Biochemist: The target is a bacterial cytochrome c-type biogenesis protein H Ig-like domain-containing protein, with the sequence MKRVVGVTLLAALAVGGWQAWNWVAGGFRLSGTVLVSNRFQKRLETPNMVMFVTAANTGGVPVAVKKFVNPTFPLDWTMAPEDMILPGRDWDGTLDVRVTVNSHGKVGEVRPGDLLGEHRHPVHSGDRSVDVVIDAEAP

The starting 77-residue minibinder is SEEDKIKYALSIQELIELKFFIDEYEDDDDYEEEVEEAKEEYEKIAKIADELYDRLGSDAFKLNYMEYLKKGQKLLQ

Folding the sequences together gives this model.
Amino acid sequence: MKRVVGVTLLAALAVGGWQAWNWVAGGFRLSGTVLVSNRFQKRLETPNMVMFVTAANTGGVPVAVKKFVNPTFPLDWTMAPEDMILPGRDWDGTLDVRVTVNSHGKVGEVRPGDLLGEHRHPVHSGDRSVDVVIDAEAP
Amino acid sequence: SEEDKIKYALSIQELIELKFFIDEYEDDDDYEEEVEEAKEEYEKIAKIADELYDRLGSDAFKLNYMEYLKKGQKLLQ
Repeated sequence: MKRVVGVTLLAALAVGGWQAWNWVAGGFRLSGTVLVSNRFQKRLETPNMVMFVTAANTGGVPVAVKKFVNPTFPLDWTMAPEDMILPGRDWDGTLDVRVTVNSHGKVGEVRPGDLLGEHRHPVHSGDRSVDVVIDAEAP
Repeated sequence: SEEDKIKYALSIQELIELKFFIDEYEDDDDYEEEVEEAKEEYEKIAKIADELYDRLGSDAFKLNYMEYLKKGQKLLQ
């Protein structure tokens, strides 16, 4: 059927564009470790938790985001061009790195009881040892 | 404009959700059509977000993301 062939061709073009896009945006890199404060260690042994690591600009707009299902700690993470939402846009400014852990799976929604962490300082692409301690709970 | 800021925040959120869907199901033959539709939708929304980024200028990285995202989500209820 024409639609099946067309979808396959569009997918090949989309994958090719996705890879070329990542290649153009090359150089975006962040890495670090997510740690858990003693207060929350038992909470995070519960199954069906989802963790999001988000690098955001000064307005809080996500530039890159990474999802970890049922995380174990300490958790070493990296971000690369494939983790960027709009590769090829300005990512060379200052970024804030935040972590959320929840059981509802939504990255853009913080509910009471969600666990939170934030790297203390603004970062730039290329920074390593961007460590985040999960040490807060959403009210 | 305020409408553009709301559309931008909603677009970024949708791109994130599509990205995670694609990443999760890309190798699952049972979801081949859905993954292809998601990739097509990602490209479409990314173009919209790029155009909004250009129109917003410095506001694209200064806007209060959570505020406008919440406004947009409330309008969709």

Where do they meet?

Structural biologist: Mainly on the target's loops at Gly59 to Pro62 and Ile85 to Asp90, and on strand residues Phe52, Val65 and Lys67. Every structure and binding outcome here is a computer prediction, not a measurement. Edits are always in the binder, and each variant is compared with the reference, the best design so far.

Biochemist: What happens with Glu43Phe and Tyr65Ser?

Structural biologist: Glu43, in helix 2, grazes target Ala14. Tyr65, in helix 4, lies against target Gly60, Val61 and Pro62, with a backbone hydrogen bond to Gly59. Predicted affinity falls sharply. No reliable pose emerges, plausibly because serine cannot replace the ring's packing.

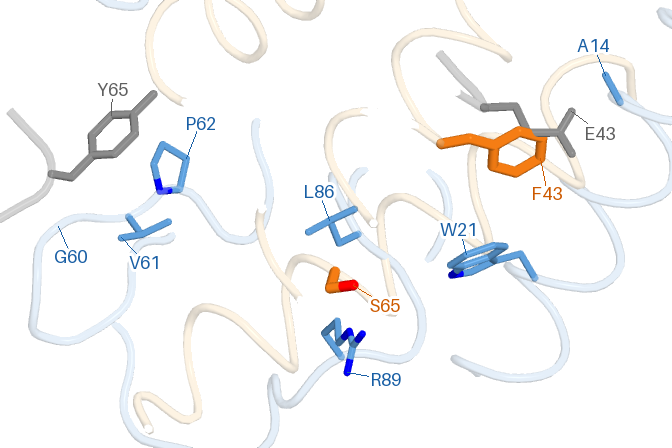
Tyr65Ser and Glu43Phe laid onto the earlier pose near target Val61, Pro62 and Ala14, with old side chains gray, new ones orange and target residues blue. Throughout, dashed lines are the polar contacts of just the one model drawn; the text counts only contacts that most of the models share.

Biochemist: And Phe20Leu with Phe61Glu?

Structural biologist: Phe20, in helix 1, contacts target Phe52 and Val65 to Lys67. Phe61, in helix 3, hydrogen-bonds through its backbone to target Thr58 and Gly59. The modelled interaction gets stronger, making this the reference. Leu20 meets target Phe52 and Val107, Glu61's backbone bonds to target Asn57 and Thr58, and binder Glu24 gains a salt bridge with target Lys67. Leucine may fit that greasy patch better, though either edit could be responsible.

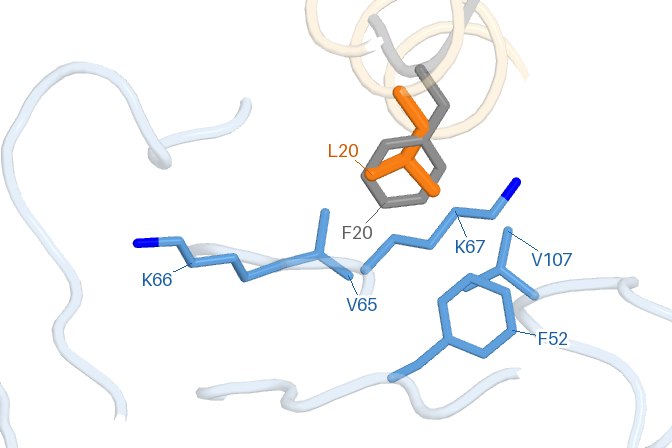
Phe20Leu beside target Phe52, Val65, Lys67 and Val107.

Biochemist: What about Gln13Asn and Glu24Gln?

Structural biologist: Both are in helix 1, where Gln13 brushes target Val107 and Gly108 and Glu24 makes that salt bridge. Predicted affinity holds about level, so the reference stays. Asn13 has no stable contact, while Gln24 hydrogen-bonds to target Lys67, suggesting a neutral partner suffices.

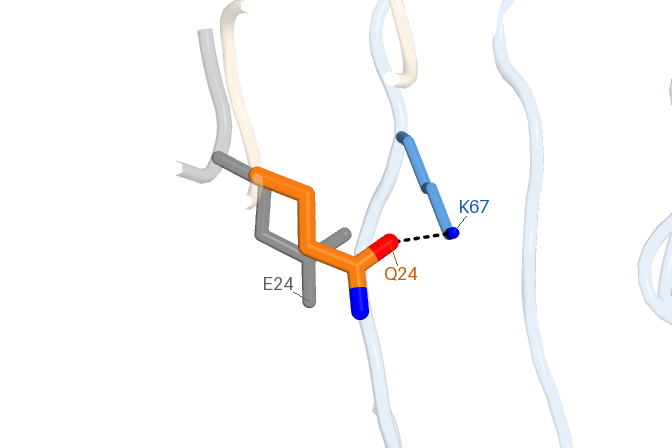
Glu24Gln beside target Lys67.

Biochemist: How do Ile16Thr and Asp50Asn fare?

Structural biologist: Ile16, in helix 1, touches target Pro62, Ile85 and Val107. Asp50, in helix 2, touches target Trp21 and forms a salt bridge with Arg89. This variant is predicted to bind better and becomes the reference. Thr16 keeps target Ile85 and Val107, while Asn50 rests on target Leu86 and hydrogen-bonds to Arg89. Some hydrophobic packing is lost, so the contacts don't readily explain the gain.

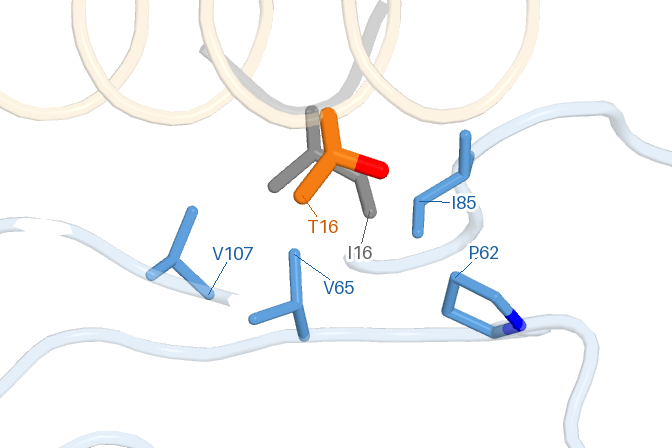
Ile16Thr among target Pro62, Val65, Ile85 and Val107.

Biochemist: Then Lys39Ser with Asn50Met?

Structural biologist: Lys39, in helix 2, has no lasting target contact, while Asn50 engages target Leu86 and Arg89. The modelled interaction gets weaker, and the pair is dropped. Ser39 stays clear, and Met50 keeps the Leu86 packing without the hydrogen bond. Whether that loss is the cause remains unclear.

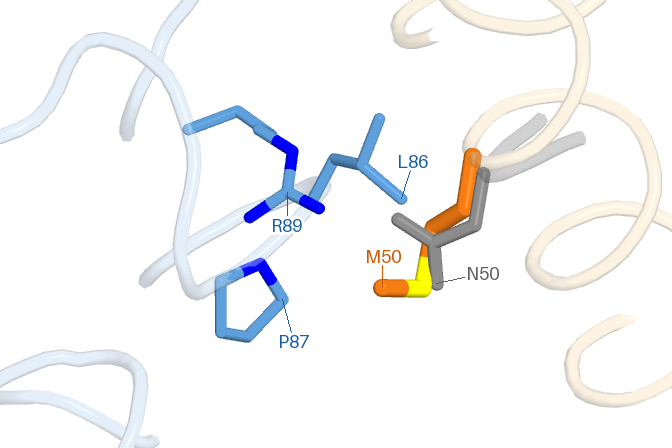
Asn50Met near target Leu86, Pro87 and Arg89.

Biochemist: What do Glu43His and Tyr65Phe do?

Structural biologist: Glu43 now has no regular partner, and Tyr65 covers target Gly59 to Pro62. Predicted affinity is essentially unchanged, as is the reference. His43 stays free and Phe65 keeps all of tyrosine's contacts, so the hydroxyl looks dispensable.

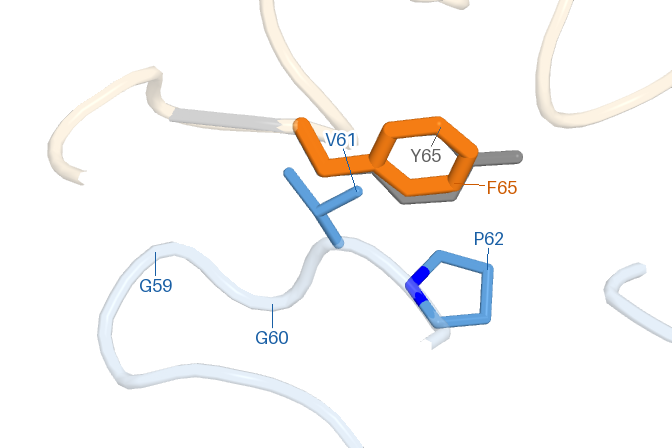
Tyr65Phe against target Gly59 to Pro62.

Biochemist: And Leu20Phe with Glu61Lys?

Structural biologist: Leu20 sits on target Phe52, Val65 and Val107, and Glu61 skims target Asn57, Thr58 and Asp90. The variant is inferior by the score and is set aside. Phe20 adds target Lys67, and Lys61's backbone bonds to target Thr58. Those additions don't explain the decline, though it fits a preference for Leu20, Glu61 or both.

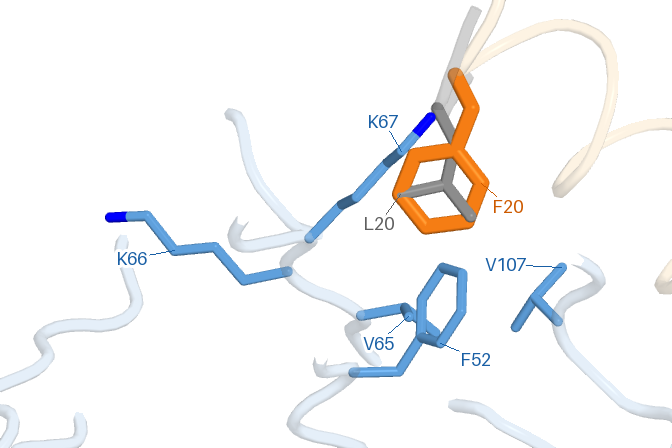
Leu20Phe beside target Phe52, Val65, Lys67 and Val107.

Biochemist: What comes of Ile12Asn and Ala49Glu?

Structural biologist: Ile12, in helix 1, contacts target Val61, Pro62 and Leu86, and Ala49, in helix 2, also meets Leu86. Predicted binding is about the same, so neither is kept. Asn12 retains only Val61. Glu49 gains a salt bridge to target Arg89 as binder Asp54 loses its own, so gains and losses may cancel.

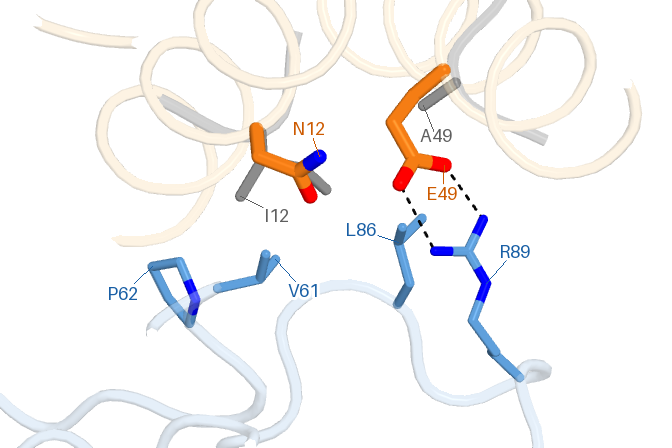
Ile12Asn and Ala49Glu near target Val61, Pro62, Leu86 and Arg89.

Biochemist: How about Tyr53Trp and Leu63Gln?

Structural biologist: Tyr53, in helix 2, leans on target Arg89. Leu63, in a loop, lightly touches target Gly59 and Val61. Predicted affinity falls, and the reference stands. Trp53 reaches target Asp90 too, but Gln63 leaves Val61 and binder Ala49 leaves target Leu86. The bulkier ring may disturb neighboring packing.

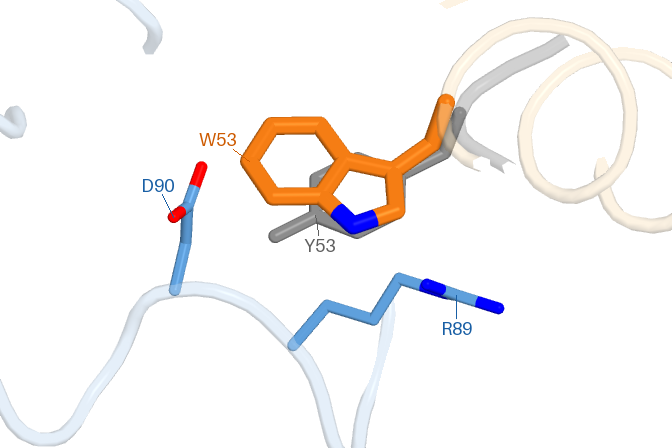
Tyr53Trp beside target Arg89 and Asp90.

Biochemist: And Leu63Ile with Tyr65Ile?

Structural biologist: Leu63 sits at the edge of the target's Gly59 to Pro62 loop, which Tyr65 covers. This variant is predicted to bind far worse and is discarded. Ile63 makes the same light contacts, but Ile65 misses target Pro62. A branched side chain probably cannot cover that loop as a flat ring does.

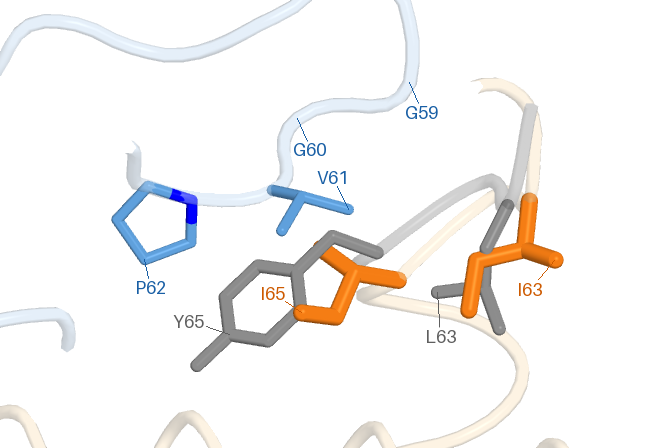
Tyr65Ile and Leu63Ile against target Gly59 to Pro62.

Biochemist: What of Asp23Glu and Tyr65Trp?

Structural biologist: Asp23, in helix 1, lies near the like-charged target Asp83, and Tyr65 rests on the same loop as before. The modelled interaction gets much weaker, so the reference remains. Glu23 still faces Asp83 and Trp65 keeps tyrosine's partners, leaving no obvious explanation. Tryptophan may be too large, but its effect isn't isolated.

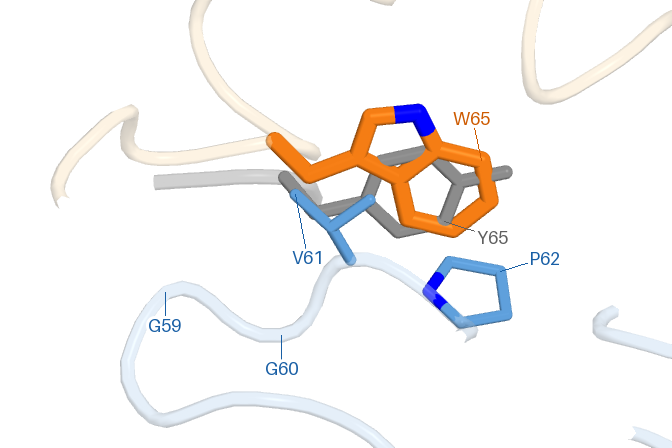
Tyr65Trp against target Gly59 to Pro62.

Biochemist: Then Glu43Trp with Tyr53Lys?

Structural biologist: Glu43 has no stable partner, and Tyr53 contacts target Arg89. The score is about even, and neither edit carries forward. Trp43 reaches target Pro87, while Lys53 still lies along Arg89 despite their like charges. The new packing might offset that repulsion.

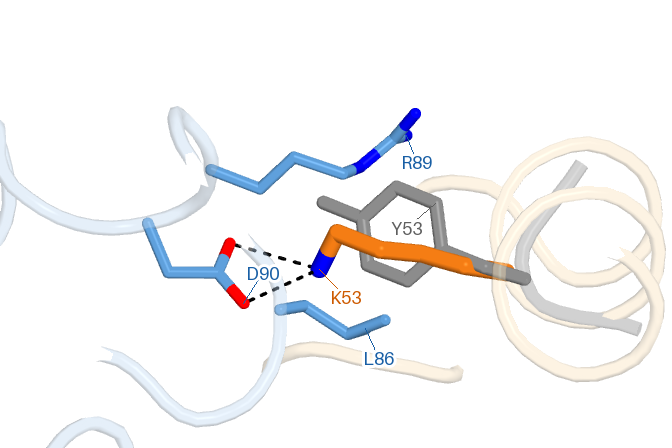
Tyr53Lys near target Leu86, Arg89 and Asp90.

Biochemist: Where do Asp54Leu and Leu63Tyr lead?

Structural biologist: Asp54, in helix 2, forms a salt bridge with target Arg89, and Leu63 grazes target Gly59 and Val61. Predicted affinity falls, so both are dropped. Leu54 only brushes Arg89, and Tyr63 adds nothing. Losing the salt bridge without a replacement is the likely cost.

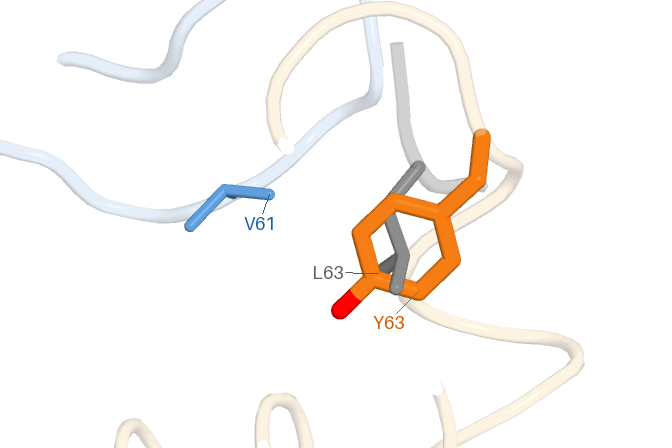
Leu63Tyr beside target Val61.

Biochemist: And Ile12Phe with Leu20Glu?

Structural biologist: Ile12 touches target Val61, Pro62 and Leu86, and Leu20 touches target Phe52, Val65 and Val107. The variant is far inferior by the score and is not kept. Phe12 adds target Ile85 and Trp91, but Glu20 abandons its hydrophobic partners for target Lys67. A charge probably suits that patch poorly, though Phe12 could also crowd its site.

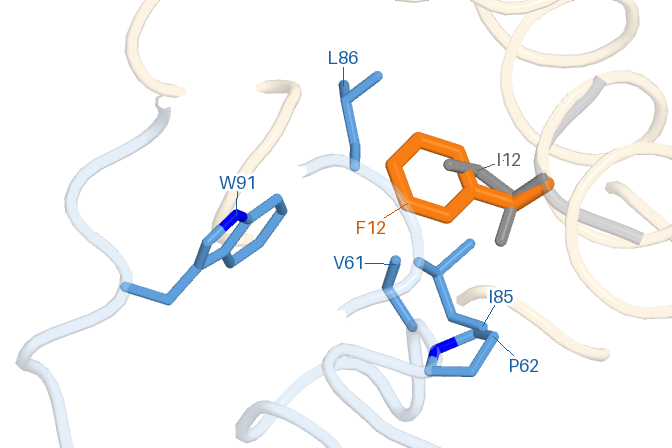
Ile12Phe among target Val61, Pro62, Ile85, Leu86 and Trp91.

Biochemist: What happens with Ala9Val and Met66Lys?

Structural biologist: Ala9, in helix 1, makes no consistent target contact, and Met66, in helix 4, just reaches target Gly108. Predicted affinity rises, and this becomes the reference. Neither new residue holds a target contact, but binder Ile12 regains target Ile85. The effect may be indirect, through how the helices settle.

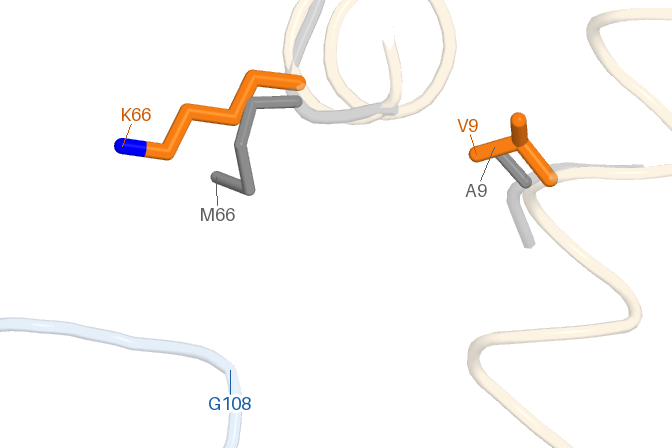
Met66Lys and Ala9Val, with target Gly108.

Biochemist: How about Leu15Phe and Glu61Lys?

Structural biologist: Leu15, in helix 1, skims target Ile85 and Leu86, and Glu61 sits near the like-charged target Asp90. The modelled interaction gets much weaker, leaving the reference in place. Phe15 presses on both residues, while Lys61 makes only glancing contacts. The pose shifts, parting binder Ile12 from Ile85 and Asn50 from Leu86. The ring may act as a wedge, though Lys61 was in an earlier weaker variant too.

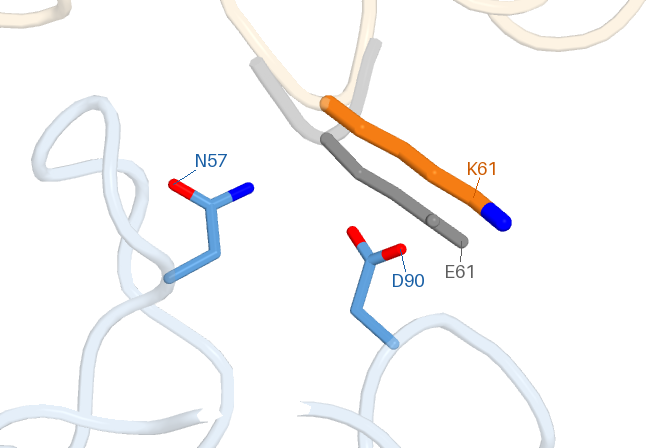
Glu61Lys near target Asn57 and Asp90.

Biochemist: And Tyr42His with Asn50Ile?

Structural biologist: Tyr42, in helix 2, touches target Trp21 and hydrogen-bonds to Ile85's backbone, while Asn50 engages target Leu86 and Arg89. Predicted affinity scarcely moves, so the reference stays. His42 meets target Pro87, and Ile50 only brushes that loop. Both hydrogen bonds vanish, perhaps offset by new packing from binder Ala46, Tyr53 and Glu61.

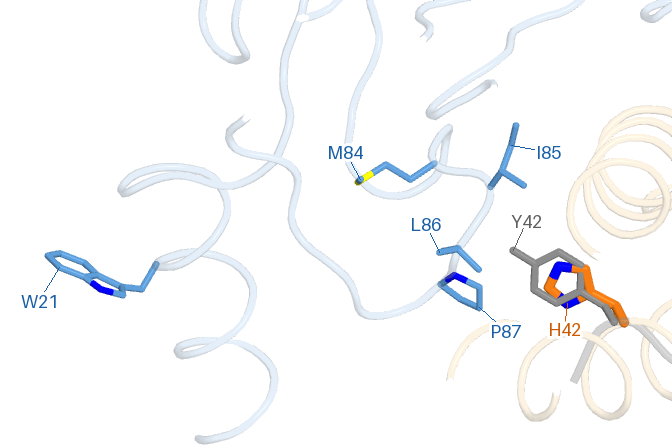
Tyr42His near target Trp21, Ile85 and Pro87.

Biochemist: Which design is best overall?

Structural biologist: The one carrying Ala9Val, Ile16Thr, Phe20Leu, Asp50Asn, Phe61Glu and Met66Lys. It is predicted to bind far better than the start, with a confidently modelled interface. Its sequence is SEEDKIKYVLSIQELTELKLFIDEYEDDDDYEEEVEEAKEEYEKIAKIANELYDRLGSDAEKLNYKEYLKKGQKLLQ

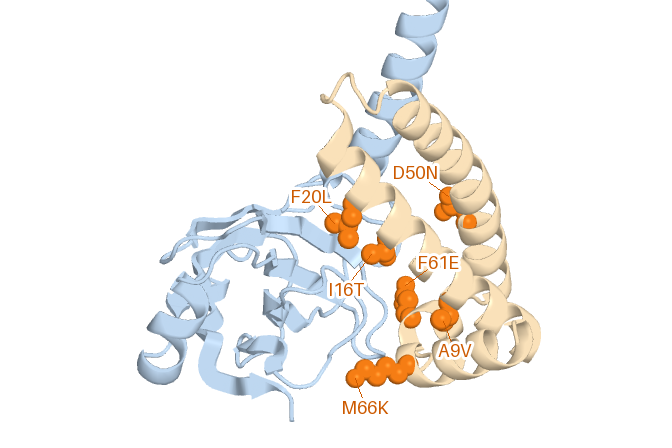
The final complex, with the target pale blue, the binder pale orange and side chains that differ from the start as orange spheres.

Biochemist: So what does this target want from a binder?

Structural biologist: The edits came in pairs, so individual preferences are inferences. The predictions favor tyrosine or phenylalanine at binder position 65, over the target's Gly59 to Pro62 loop, and leucine at 20, on target Phe52, Val65 and Val107. They favor modest side chains around target Ile85 and Leu86, such as Ile12, Leu15 and Thr16. Target Arg89 seems to want an acidic partner such as binder Asp54, with Asn50 alongside, while target Lys67 accepts glutamate or glutamine at 24. Val9 and Lys66 are favored together despite lacking direct contacts.

The predictions argue against serine, isoleucine or tryptophan at binder position 65, glutamate at 20, lysine at 61 and added bulk at 12, 15 or 53. On this surface, extra contacts alone do not mean stronger predicted binding.